Designing a minibinder for a ChrR-like cupin protein

The target is a ChrR-like cupin domain-containing protein from a Planctomycetota bacterium.

Target sequence: MDLPDVDWKTTSWPGVRLAFLADRDDGSACVLIDMAPGVSYPEHRHRGVEEVLVVRGSYSDDGGEHLAGSFQRNEADTSHHPVAGPDGALLLAWSDQGIEVLEDSAPTADSVAGAADGE

Starting binder: QDIEEFFKGATLEQWVALLILAYKKSGDPDEAIKGLRELAENIRNGSFSEEFKEILSELSDEEIREIIKSF

Here is the predicted structure of the unmutated complex.
Amino acid sequence: MDLPDVDWKTTSWPGVRLAFLADRDDGSACVLIDMAPGVSYPEHRHRGVEEVLVVRGSYSDDGGEHLAGSFQRNEADTSHHPVAGPDGALLLAWSDQGIEVLEDSAPTADSVAGAADGE
Amino acid sequence: QDIEEFFKGATLEQWVALLILAYKKSGDPDEAIKGLRELAENIRNGSFSEEFKEILSELSDEEIREIIKSF
């Protein structure tokens, strides 16, 4: 079951959906991220501080496994490659300046703005 | 009240869904972002903010029950 009244947008990354709850002119955003079981979010660098609440499921990165109810703070210029756990991951993120995708693949036309373009 | 007792037992996902719906009814995205950040703080601290009660007052009992049924 999806969260009600959320405008989910598909991305060029299989099994990853995004919903922007806020997207501001100063570059900050509040976004929901839905990752199907076992899928990865592209490796990325944080342009500013990002804070993440795990709402459902789990994800793993170099910092370990992050379970539902846990909260992570990612400082500017850090990078990670999140992978959803066996039950998927529903994440809520507050991002000061967005991310820079580090993978060397071109996204499709329905990619999330700015984050998916050929980086 | 019955609603207050429910909120003490609500799951994280139910809380997130209720706050998103209340924010959309209010039309104030800054309040929604603040409310969601407060929820994260309350989970870490094990507390319950009166601020959630005010935000959720925008919702009827029926709307709350519909969200609960979704999960």

All structures here, and all verdicts on whether a change helps binding, are computed rather than measured.

1. We begin with L12D and L36N in the binder. L12 rests on target V55, and L36 on target L92 and W94. The variant is predicted to reduce affinity, so we keep the starting design. It has no reliable pose; both changes probably put polar groups where the target offers hydrophobic surface.

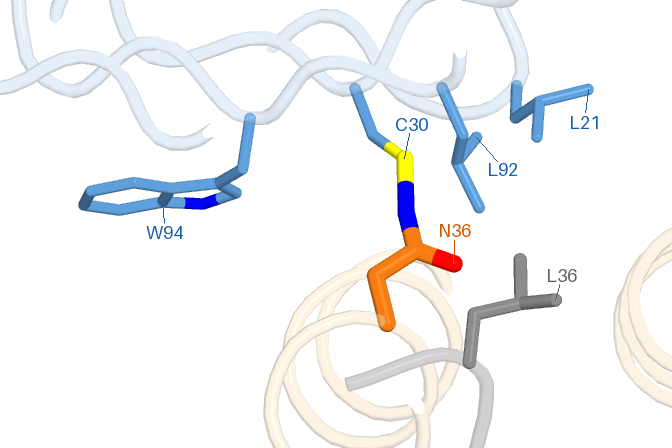
L36N near target L21, C30, L92 and W94, with the old side chain gray, the new one orange and target residues blue. The close-ups each come from a single predicted structure, whose polar contacts are dashed; the text follows the consensus of the predictions, so the two can differ.

2. Next come V16I, K24E and A40S. V16 touches target L3 and V55, K24 hydrogen-bonds to the target's D5 backbone, and A40 meets target F71. Predicted affinity trails the working design's, and no pose is convincing. A glutamate beside D5 could be repelled, though any of the three might be responsible.

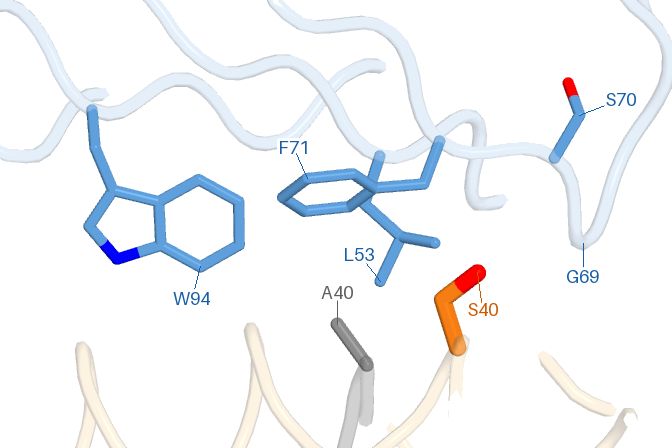
A40S near target L53, F71 and W94.

3. L12G, R37K and I67M alter contacts with target V55, E51 and W94, and P4, respectively. The modelled binder underperforms the working design. Its placement is uncertain, but glycine removes a hydrophobic side chain, and lysine may not reproduce arginine's combination of an E51 salt bridge and W94 packing.

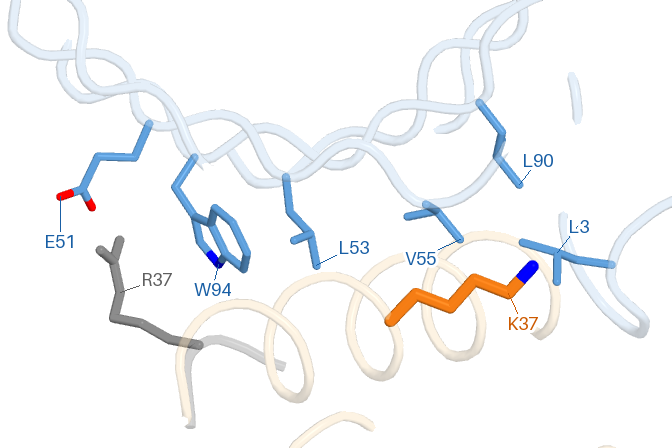
R37K near target E51, L53 and W94, with the variant superposed on the earlier design's pose.

4. This step combines I33Q, K53R and E58I. Only I33 steadily touches the target, at A22 and C30. We can expect stronger binding, and this becomes the working design. Q33 keeps both contacts, while R53 and I58 make none. Binder F71 gains target D2, and Y23 loses its hydrogen bond to the target's L21 backbone. None of this clearly explains the gain.

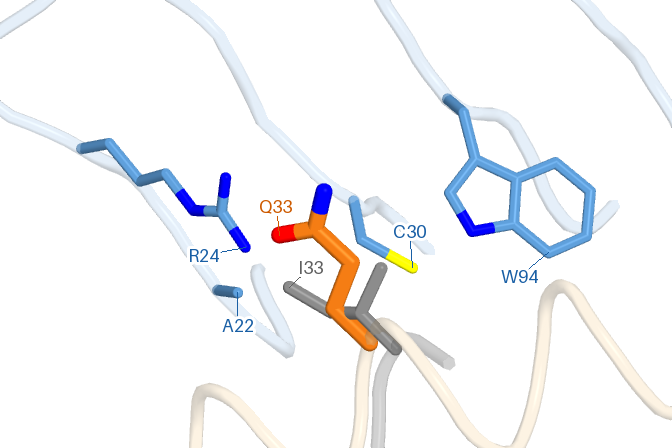
I33Q near target A22, R24, C30 and W94.

5. Now we try V16I, R37I and I43V. V16 lies on target V55, R37 engages target E51 and W94, and I43 grazes target L53 and G69. The predicted interface is far less stable, with no dependable pose. Losing the E51 salt bridge is a likely cost, although V16I has now appeared in two weaker variants.

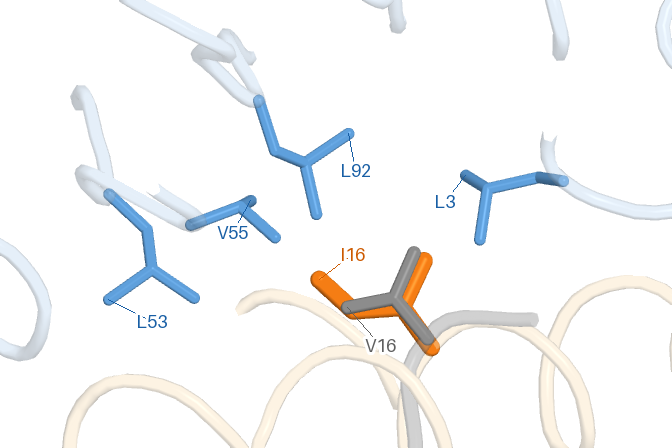
V16I near target L3, L53, V55 and L92.

6. E13D shortens the salt-bridge partner of target R56, and L36P replaces a leucine lying on target L92. The pair is predicted to lower affinity. No clear pose emerges; proline probably disrupts the binder's third helix, and aspartate may reach R56 less easily.

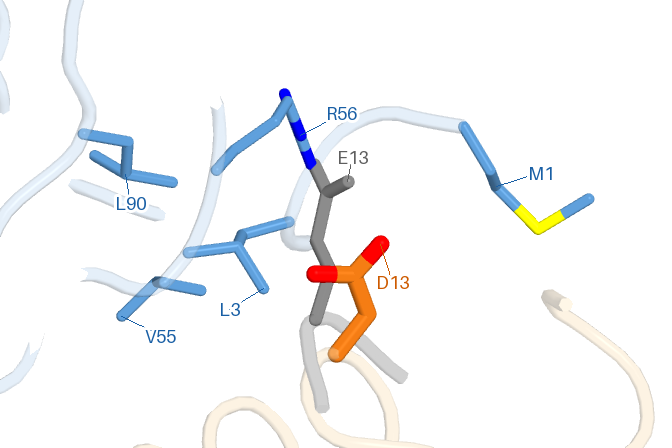
E13D near target V55, R56 and L90.

7. We test E13L, I20V and A40G. E13 contacts target V55 and R56, I20 target V6 and L21, and A40 target L53, F71 and W94. Computed affinity falls below the working design's, without a trustworthy pose. Leucine cannot form the salt bridge, and glycine may cost both packing and helix stability.

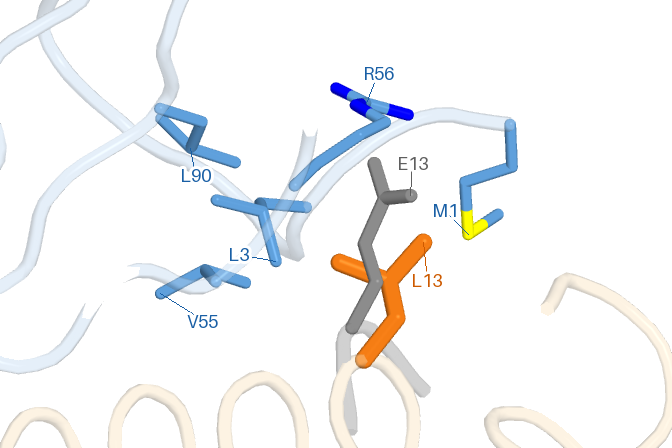
E13L near target V55, R56 and L90.

8. I3V changes a residue with no steady target contact, and L36F the one against target L92. The modelled binder performs about like the working design, which we retain. F36 reaches target E51, F71, L92 and W94, but binder A40 loses W94. The site seems to accept a ring without rewarding it.

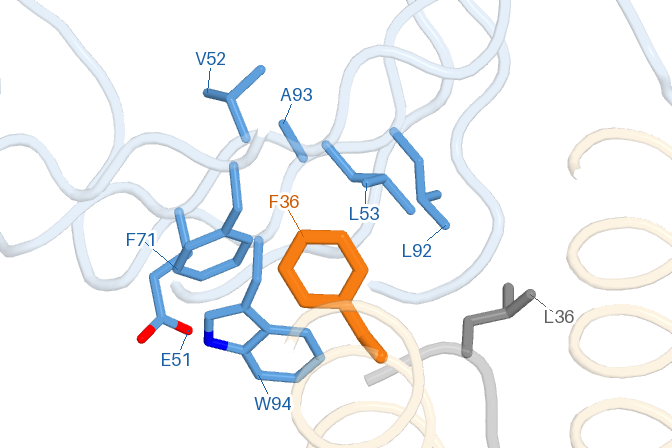
L36F near target E51, F71, L92 and W94.

9. I20F and F71M replace binder residues touching target V6 and L21, and target D2, L3 and P4, respectively. Binding is expected to be much the same, so neither is kept. F20 adds target D5, while M71 trades its partners for target M1. Gains and losses may simply cancel.

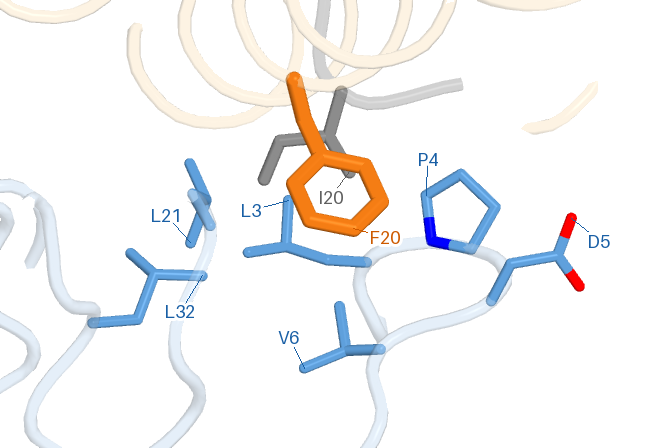
I20F near target D5, V6 and L21.

10. Next are E13R, L36R and F71P, at the binder's contacts with target R56, L92 and residues D2 to P4. The interface is predicted to be much less stable. The pose is unresolved, but R13 would face a like charge, R36 would bring charge onto hydrophobic surface, and proline removes the terminal aromatic ring.

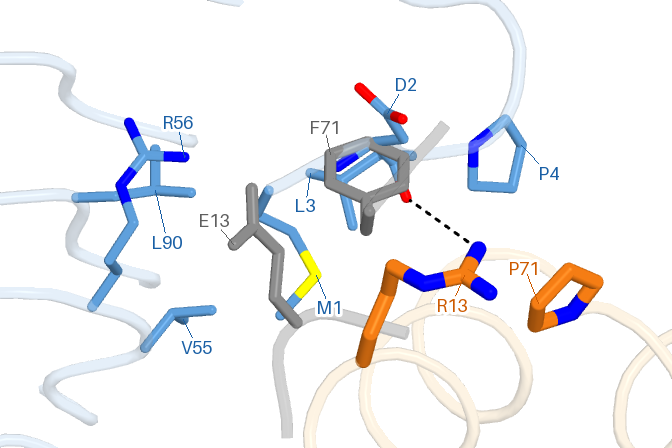
E13R and F71P near target D2, L3, P4 and R56.

11. Y23M and K34A change two residues that currently lack steady target contacts. The variant is predicted to enhance affinity, and both carry forward. M23 only brushes target L21, and A34 makes no lasting contact. The pose shifts, however, bringing binder L12, I20 and K24 against target A68, L3 and L21 at the expense of other contacts. Better overall seating may be the reason.

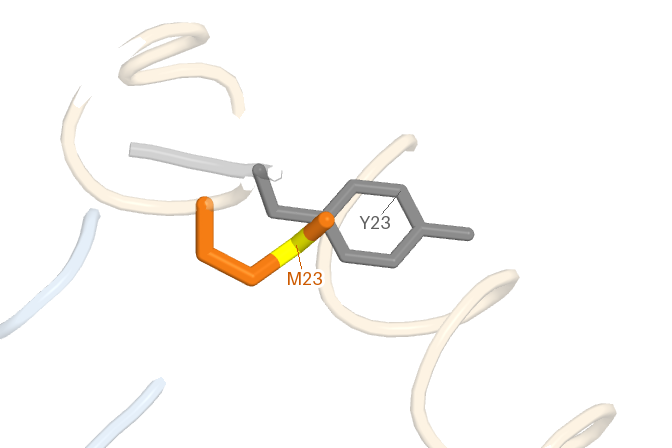
Y23M, with the earlier binder superposed on the variant's pose and no target residue close enough to draw.

12. We try D30F and L36K. D30 forms a salt bridge with target R24, and L36 now sits among target E51, L53, F71, L92, A93 and W94. Predicted affinity trails that of the working design. F30 makes no steady contact, and K36 pairs with E51 but leaves L53, L92 and A93. The new salt bridge apparently cannot repay these losses.

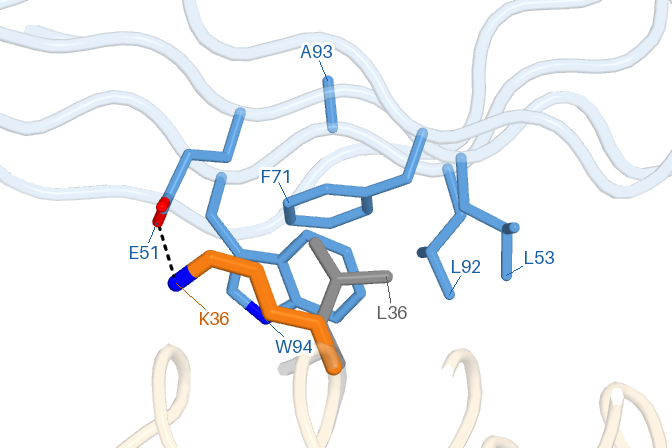
L36K near target E51, L53, F71, L92 and W94.

13. A17M, P29M and A32F alter contacts with target P4, the A22, D23, R24 and S28 patch, and C30, respectively. In the model this performs much like the working design, which stands. M17 adds target L3, M29 adds A29 and C30, and F32 adds L92. Binder I20, K24 and L36 each lose a contact, so the bulk may just redistribute packing.

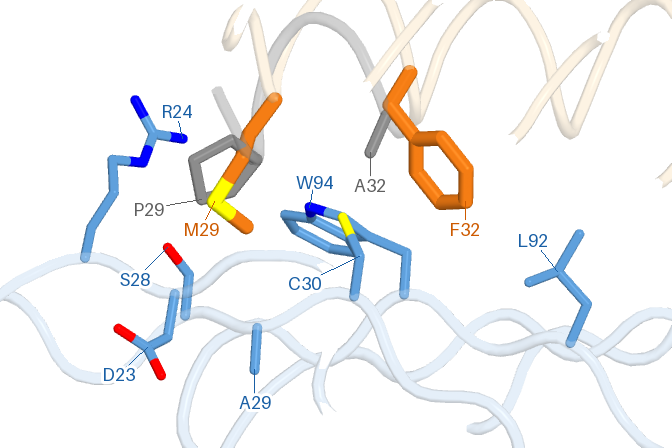
P29M and A32F near target R24, S28, C30 and L92.

14. M23K replaces a light contact with target L21, and L36I reshapes the side chain among target L53, F71, L92 and W94. We should expect far weaker binding. With no secure pose, the cause is open: lysine may suit the L21 surface poorly, or isoleucine's branching may not fit.

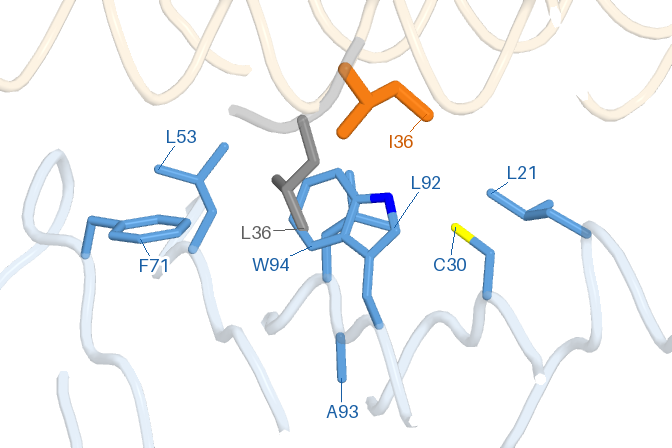
L36I near target L53, F71, L92 and W94.

15. Here we make P29Y, S70Y and F71Y. P29 covers target A22, D23, R24 and S28, S70 has no steady partner, and binder F71 touches target M1. The modelled interface is less stable. Y71 adds packing and a hydrogen bond to the target's D2 backbone, and Y70 stays free. Y29 touches only target L21 and A22, so leaving the rest of its patch may be the cost.

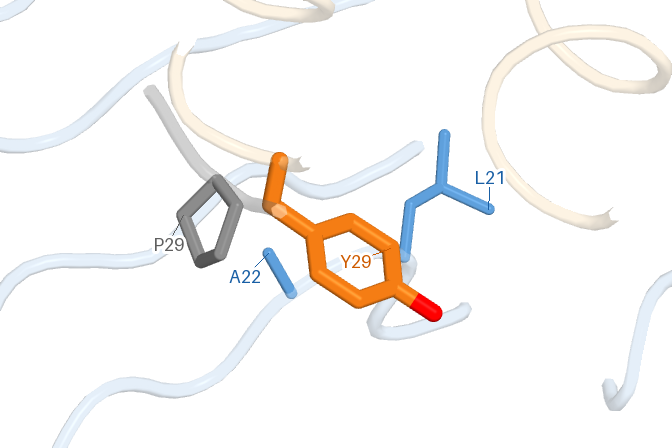
P29Y near target L21 and A22, with the earlier binder superposed on the variant's pose.

16. We combine I20A and A40V. I20 lies against target L3, L21 and L32, and A40 against target F71. The predicted gain in affinity is large, and we keep both. A20 retains only L21, V40 adds target L53, and binder S70 reaches target P4. Valine may fill space beside L53 while alanine lets the helices settle, but their contributions cannot be separated.

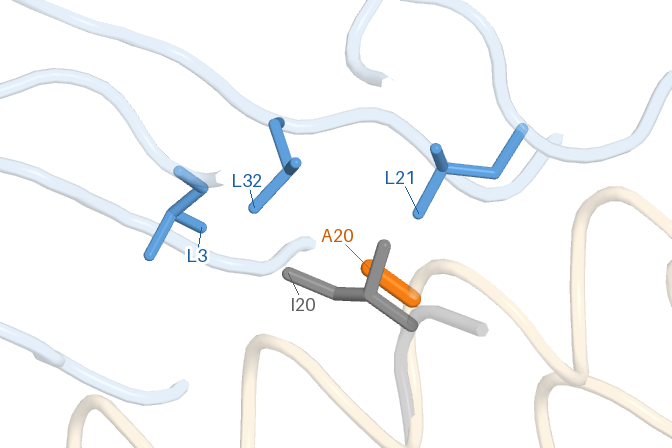
I20A near target L3, L21 and L32.

17. K24R and S70G follow. K24 now only skims target D5, D7 and L21, while S70 rests on target P4. Computed affinity roughly equals the working design's, so we leave both out. R24 in the binder forms a salt bridge and a backbone hydrogen bond with D5, perhaps offset by G70's looser contact with P4.

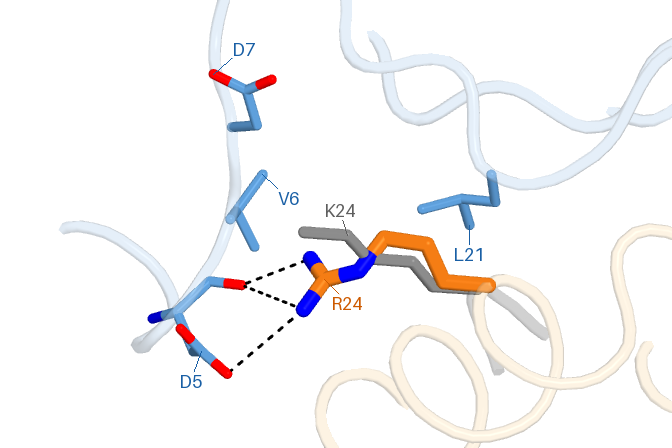
K24R near target D5, V6, D7 and L21.

18. We make L21R, G27P and E66R. Binder L21 and E66 have no steady partners, and G27 grazes target L21, A22 and D23. The modelled binder outperforms the working design, and all three stay. R66 forms a salt bridge with target D5, R21 approaches it, and P27 settles on A22. Charge complementarity and a stiffer loop plausibly outweigh the contacts lost by binder M23 and P29.

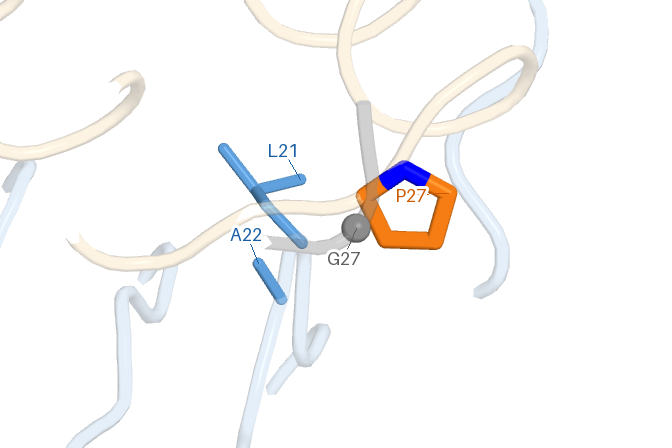
G27P near target L21 and A22.

The design from step 18 is the best overall, with a confidently modelled interface and far better predicted binding than the start. It carries I20A, L21R, Y23M, G27P, I33Q, K34A, A40V, K53R, E58I and E66R.

Final binder: QDIEEFFKGATLEQWVALLARAMKKSPDPDEAQAGLRELVENIRNGSFSEEFREILSILSDEEIRRIIKSF

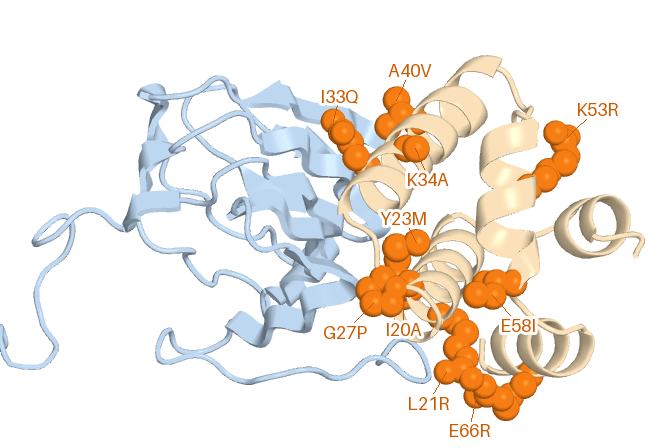
The final complex, with the target pale blue, the binder pale orange and side chains that differ from the start as orange spheres.

Because the changes came in groups, the lessons for single positions are inferences. The predictions favor a hydrophobic face on the target's strands: binder L36 on L53, F71, L92 and A93, with V40 and L39 alongside, and L12 and V16 on V55. Position 36 appears to want leucine and tolerate phenylalanine; variants with polar or charged residues, proline or isoleucine there all fare worse. Position 40 does best with valine, in company with alanine at 20. Binder A17, I67 and F71 cover target P4, while prolines at 27 and 29 fit against target A22.

Around this core, the predictions favor matched charges: binder E13 with target R56, D28 and D30 with target R24, R37 with target E51, and K24 and R66 near target D5. They argue against removing or reversing those charges, stripping positions 12 or 40 to glycine, or counting on extra bulk to improve binding merely because it touches more of the target.